# Reshaping a helical minibinder for a DUF6438 protein

A lone lysine sits among glutamates on the strands of the target, a DUF6438 domain-containing protein from Hymenobacter. A 63-residue, two-helix minibinder covers these charges and a neighbouring hydrophobic patch. All structures and binding effects here are computed, not measured.

Target sequence: MRFLLGFLLLMGFAHLPACAQQGSTNKPIRYTPPKTKPAVSAPQVLLDTPVVAPKTQASAKLPILIFEKTPCFGRCPAYKATVYRNGRLSYEGLSNVPLLGQHELQLPAATVNHILKEAQRIGFARLQGVYSQNTSDLPSTYISILQPDCNLKEVRVEEGAPEELNKLLQYVHEQIMKVALPPTK

Starting binder: NLLEQLRNLLRYFEERFQRYEEQRSRLGPEGAEHNRRRYQRDLKLYDYFQRQFEEEEQQQQQQ

A model of the two together, with the target as the first chain:
């Protein structure tokens, strides 16, 4: 009696993918670009990223992690990494990294899962959006992770982040650098 | 739910564009150039995902 009703309710909730909860609007969201954008139309070079997706198209079309290290006036590694659920990595090396330019790479699925589990464990969802001392010339690390509410949460770190976040940032950087190497073997 | 996730992704980039504008006046010449390049990289991704949204919207309207 009571157990059958409980199971039906639980199955209904189990139907929710991690990102099913949205405020629903019937109107498409239109973006008006910044006023300076129309004059600086982007070159068509970027289109290489999306087409390498495998058969599992829905998960392969959406980034789950975006990681960016910005340039500094010294020898800071600088690159942008867009990571998809299947471990596909759209990488752009900017400076002071072994691999420069645009590349399509692959992270092991276990690595992506570990990053997501560590982010959940350290309470990434509750972190501040910015950790900085208002010194605008220091390099920043940006990490954005898809949250259960289907929004990417971005955290910018320049200085003063919690120890556990610093450990996560270092781990993500190291894993990306392991695959972002010129071919040697 | 792919349309909803694409809409959220587009909103994510829109929020980054606003932050680029807020940061623009605080940067020196080198920082401003790096910020402009970041904006342009994000804009390319935004345009790509906007097309994915439109294609997915049409497919779902056709069943």

That lysine is target Lys80. Mutations always belong to the binder, and the partners they touch to the target. Each design builds on the baseline, the best binder so far.

## Design 1

Phe17Leu, Lys44Arg and Tyr48Asp span both helices. Phe17 rests against target Tyr31, Lys44 has no steady partner, and Tyr48 grazes Leu47. The prediction: probably a far worse binder. No reliable pose emerges, so contacts cannot explain the drop.

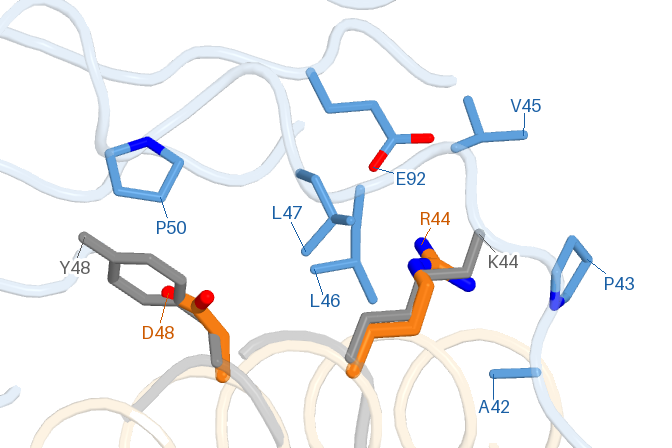
Lys44Arg and Tyr48Asp overlaid on the earlier pose near Leu47 and Glu92, with old side chains gray, new ones orange and target residues blue. Throughout, dashed lines are the polar contacts of just the one model drawn; the description keeps to bonds found in a majority of the models.

## Design 2

Arg38Asp, Tyr39Phe and Gln40Glu alter helix 2. Arg38 salt-bridges target Glu68 and hydrogen-bonds to Tyr142, Tyr39 brushes Lys37, and Gln40 is free. Relative to the baseline, the mutations greatly weaken the predicted association. In a different pose, Asp38 pairs with target Arg156, suggesting that Glu68 repels the reversed charge.

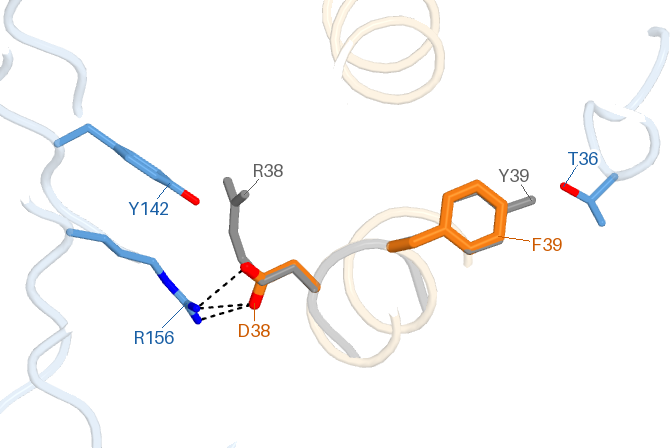
Arg38Asp and Tyr39Phe near target Tyr142 and Arg156, with the old binder overlaid on the new pose.

## Design 3

Leu2Asp and Gln5Ile change helix 1, and Leu45Asp helix 2. Leu2 and Gln5 touch target Leu62, Gln5 also meets Cys19, and Leu45 skims Lys80 and Thr82. This combination tends to improve modelled binding and becomes the baseline. Asp2 stays against Leu62, Ile5 adds Leu146 and Cys150, and Asp45 salt-bridges Lys80. Fuller hydrophobic packing and a matched charge plausibly both help.

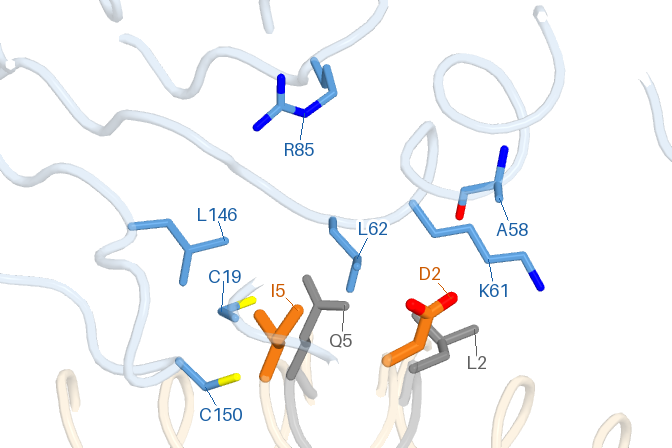
Gln5Ile and Leu2Asp beside target Cys19, Leu62, Leu146 and Cys150.

## Design 4

Next come Glu14Asn, Phe49Trp and Phe53Thr. Glu14 touches target Arg30 and hydrogen-bonds to the Tyr31 backbone, Phe49 lies against Pro63 and Tyr84, and Phe53 is unengaged. In this variant, predicted recognition is much poorer. Trp49 adds Lys61, but Asn14 loses its partners and binder Lys44 loses a salt bridge to Glu92. The larger ring may displace helix 2.

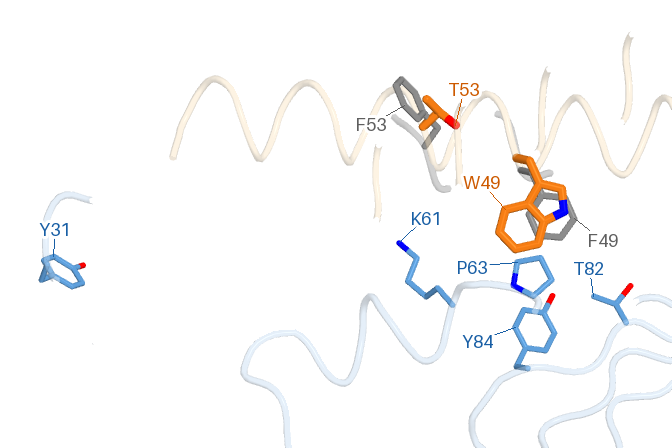
Phe49Trp and Phe53Thr with target Lys61, Pro63 and Tyr84.

## Design 5

Lys44Arg, Phe49Tyr and Gln52Val lie along helix 2. Lys44 pairs with target Glu92, Phe49 contacts Pro63 and Tyr84, and Gln52 grazes Lys61. This binder is expected to bind more avidly than the baseline, and replaces it. Arg44 keeps the salt bridge, the Tyr49 hydroxyl allows a hydrogen bond to Tyr84, and Val52 settles against Lys61. Binder Asp2 also gains a bond to the Ser59 backbone. These additions may share the credit.

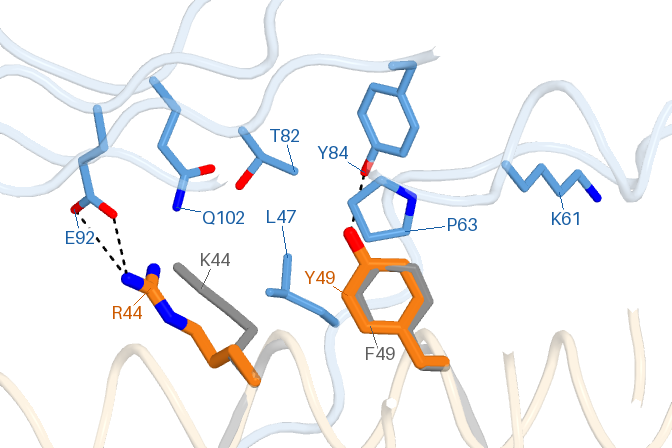
Phe49Tyr and Lys44Arg near target Tyr84 and Glu92, with the old binder overlaid on the new pose.

## Design 6

The mutations are Asp2Ser, Arg24His and Asp45Leu. Asp2 engages target Ala58, Ser59 and Leu62, Arg24 is free, and Asp45 pairs with Lys80. The computed verdict: probably a much worse binder. Ser2 loses the backbone hydrogen bond, and Leu45 touches Lys80 without balancing its charge. Either loss could be responsible.

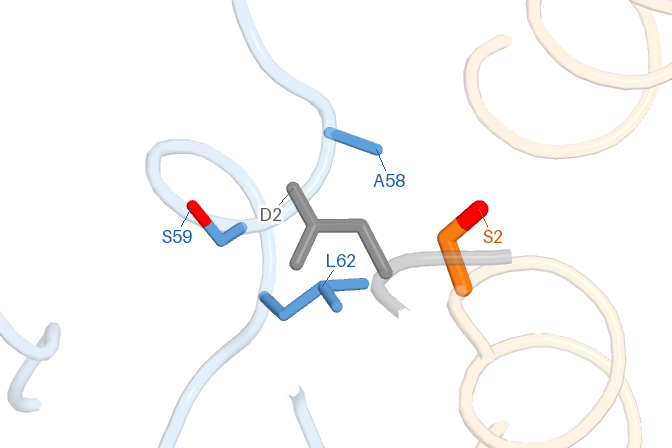
Asp2Ser beside target Ala58, Ser59 and Leu62.

## Design 7

Arg44Phe, Tyr48Phe and Glu57Asp modify helix 2. Arg44 salt-bridges target Glu92, Tyr48 brushes Lys61 and Tyr84, and Glu57 has no partner. Against the baseline, these changes sharply weaken the modelled association. Phe44 meets Val51 and Phe48 meets Pro54, apparently a poor trade for the arginine's charge pair, even though binder Arg41 takes over Glu92.

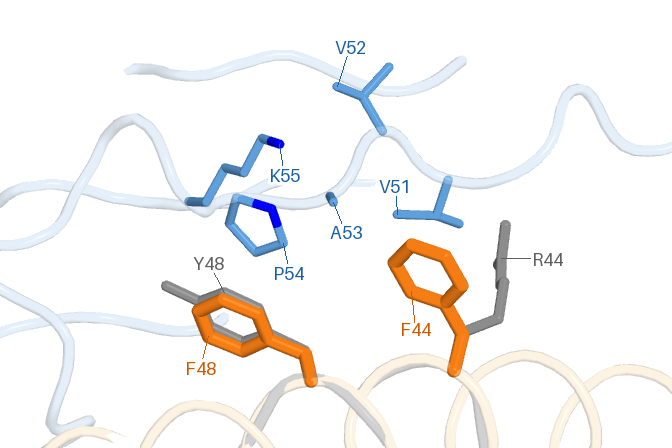
Arg44Phe and Tyr48Phe near target Val51 and Pro54, with the old binder overlaid on the new pose.

## Design 8

Arg7Ile, Phe13Leu and Tyr39His replace residues that lightly touch target Thr25, Lys80 and Lys37, respectively. The set tends to worsen predicted binding severely. Ile7 finds Tyr31, the other two make no steady contact, and binder Arg38 slips off Thr70. These small changes do not readily explain so large a drop.

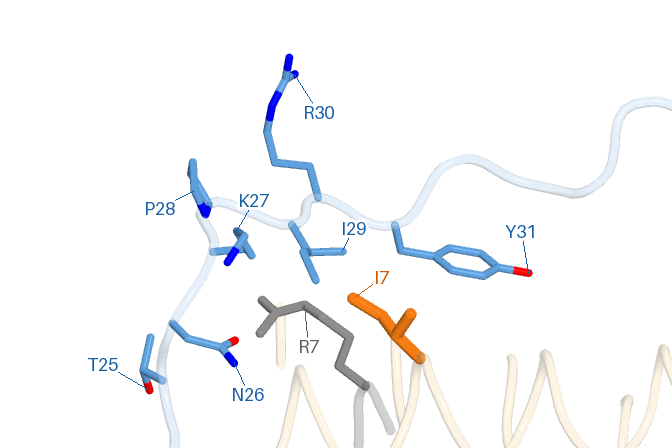
Arg7Ile with target Thr25, Ile29 and Tyr31.

## Design 9

Glu30Ala, Leu43Tyr and Gln50Leu fall in helix 2. Glu30 leans on target Phe73, Leu43 is free, and Gln50 hydrogen-bonds to Tyr31. In this variant, computed recognition is about the same, and the baseline stays. Ala30 still meets Phe73, while Tyr43 and Leu50 lack partners, so the Tyr31 bond seems dispensable.

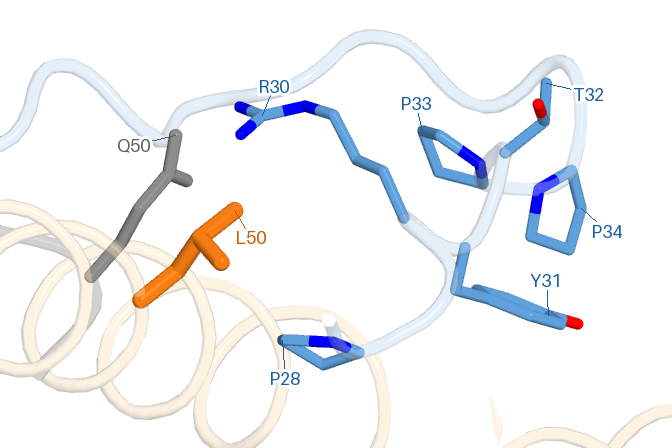
Gln50Leu near target Tyr31 and Pro33.

## Design 10

Arg7Gln, Phe17Tyr and Leu43Thr affect peripheral positions. Only Arg7 currently reaches the target, skimming Thr25. This binder is predicted to bind less avidly than the baseline. The pose shifts, but no new side chain makes steady contact, leaving the cause unclear.

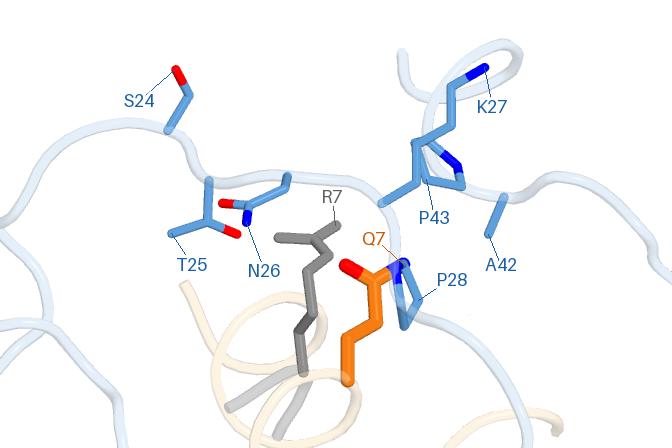
Arg7Gln near target Thr25 and Asn26.

## Design 11

Arg11Glu, Tyr12Trp and Glu30Lys come together. Arg11 is unengaged and Glu30 touches target Phe73, while Tyr12 lies on Ile66 and Leu152 and hydrogen-bonds to Ser144 and Glu154. The prediction: probably a far worse binder. Lys30 retains Phe73, and Trp12 keeps the hydrophobic contacts but loses both bonds. This partly polar site seems to suit tyrosine's hydroxyl.

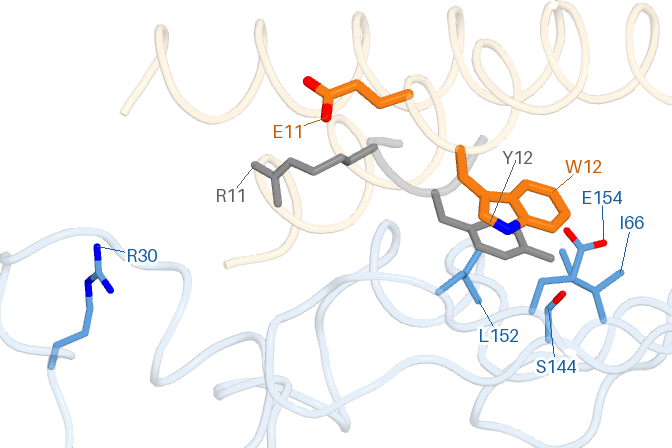
Tyr12Trp and Arg11Glu with target Ile66, Ser144, Leu152 and Glu154.

## Design 12

Leu9Val changes helix 1, and His34Asp and Arg41Ile helix 2. Leu9 contacts target Pro63 and Leu152, His34 meets Pro71, and Arg41 lies along Glu92 and Leu94. Relative to the baseline, the mutations strengthen the predicted association and are carried forward. Val9 keeps only Pro63, while Asp34 and Ile41 retain their predecessors' partners. Isoleucine may suit a position where arginine only supplies packing. The shifted pose could also help, adding hydrogen bonds from binder Asp2 to Thr56 and from binder Arg37 to the Leu94 backbone.

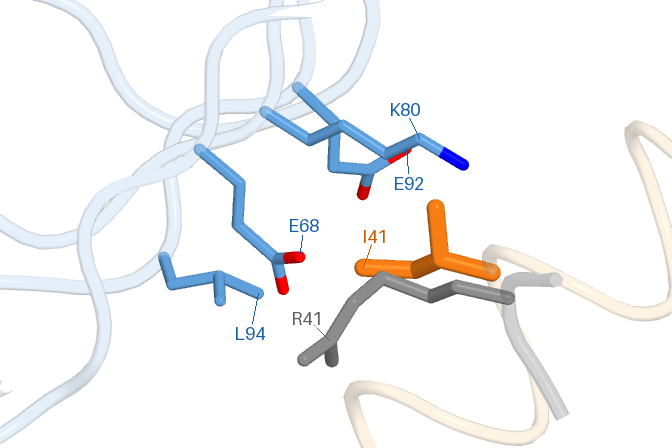
Arg41Ile among target Glu68, Lys80, Glu92 and Leu94.

## Design 13

Val9Tyr, Arg37Ser and Asp45Asn replace the partners of target Pro63, Leu94 and Lys80, respectively. The trio tends to worsen computed binding greatly. Tyr9 adds Ile66 and Leu152, perhaps crowding binder Tyr12, which loses Ser144. Ser37 gives up the backbone bond, and neutral Asn45 leaves Lys80, suggesting that charge matters there.

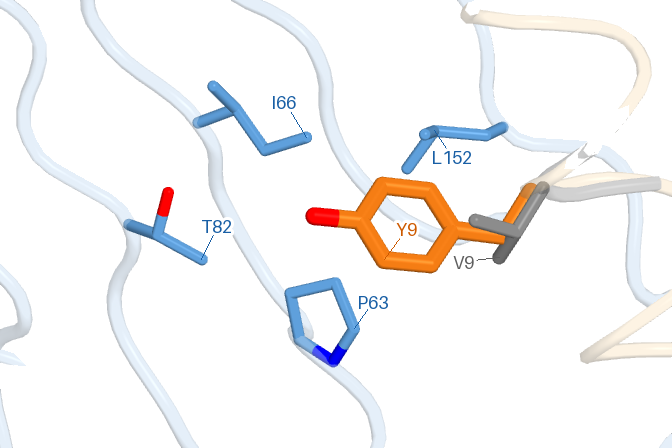
Val9Tyr near target Pro63, Ile66 and Leu152, with the old binder overlaid on the new pose.

## Design 14

The mutations are Ile5Tyr, Arg16His and Arg44Leu. Ile5 occupies the patch around target Leu62, Arg16 bridges Glu68 and Glu154, and Arg44 engages Glu92 and Gln102. In this variant, modelled recognition is far poorer. Tyr5 hydrogen-bonds to the Pro63 backbone, His16 makes only a hydrogen bond to Glu154, and Leu44 disengages. The lost salt bridges are a likely cause.

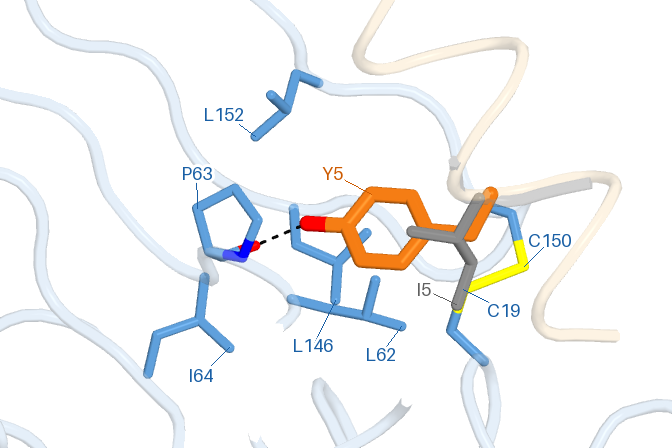
Ile5Tyr near target Leu62, Pro63 and Leu146, with the old binder overlaid on the new pose.

## Design 15

Asp2Leu, Asp34Glu and Asp45Tyr each replace an aspartate. Asp2 hydrogen-bonds to target Thr56 and Ser59, Asp34 touches Pro71, and Asp45 pairs with Lys80. This binder is expected to bind much less avidly than the baseline. It cannot be placed reliably, so blaming lost polar anchors remains an inference.

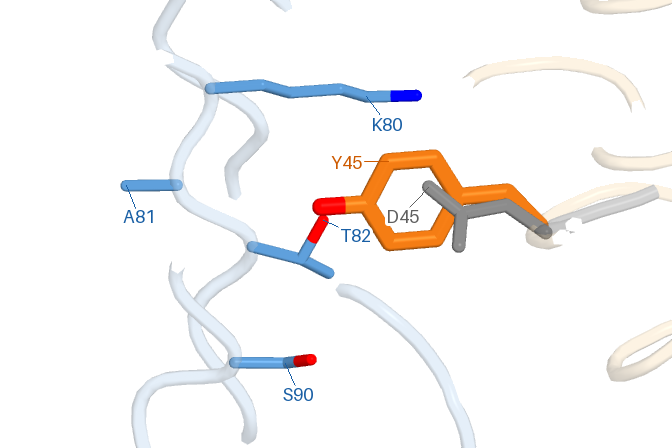
Asp45Tyr overlaid on the earlier pose near target Lys80 and Thr82.

## Design 16

Asn8Lys, Arg16Gln and Arg38Val involve both helices. Asn8 hydrogen-bonds to target Asn151 and the Cys150 backbone, both arginines pair with Glu68, and Arg16 also reaches Glu154. The computed verdict: probably a far worse binder. There is no dependable pose to inspect, though removing both positive charges from Glu68 is plausibly costly.

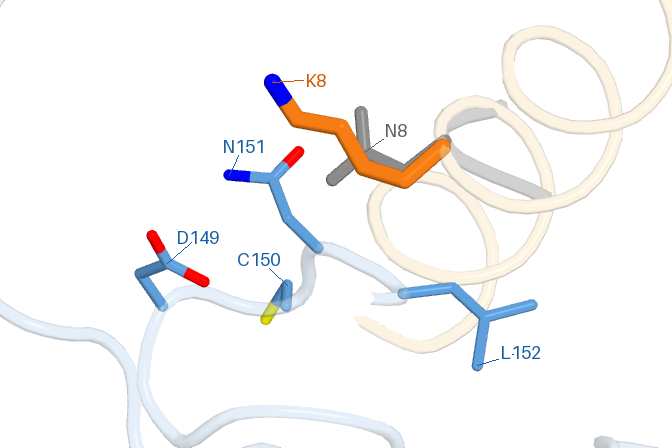
Asn8Lys overlaid on the earlier pose near target Cys150 and Asn151.

## The resulting binder

Design 12 is the overall best and is predicted to bind far better than the start. It carries Leu2Asp, Gln5Ile, Leu9Val, His34Asp, Arg41Ile, Lys44Arg, Leu45Asp, Phe49Tyr and Gln52Val.

Final binder: NDLEILRNVLRYFEERFQRYEEQRSRLGPEGAEDNRRRYQIDLRDYDYYQRVFEEEEQQQQQQ

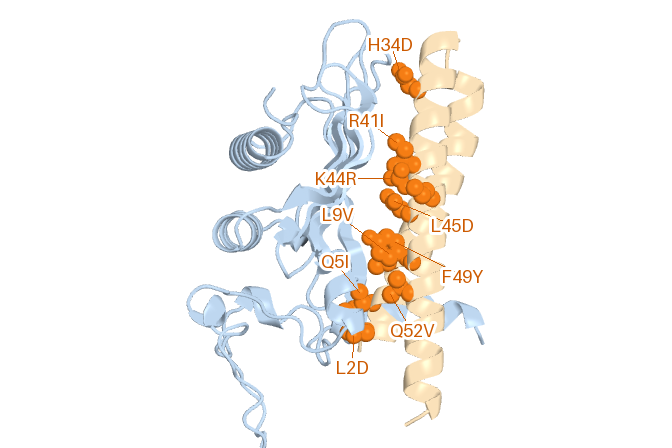
The final complex, with the target pale blue, the binder pale orange and side chains that differ from the start as orange spheres.

Because mutations arrive in groups, individual roles are inferred. The predictions favor matched charges across the target's strands: binder Asp42 and Asp45 facing Lys80, Arg16 and Arg38 facing Glu68, Arg16 and Arg19 facing Glu154, and Arg44 facing Glu92. They also favor compact hydrophobic side chains at binder positions 5, 9 and 41, hydrogen-bonding tyrosines at 12 and 49, and polar Asp2 and Asn8 against the target backbone. Designs that neutralize or reverse the paired charges, or put tyrosine at 5 or 9 or tryptophan at 12 or 49, are predicted to bind much worse.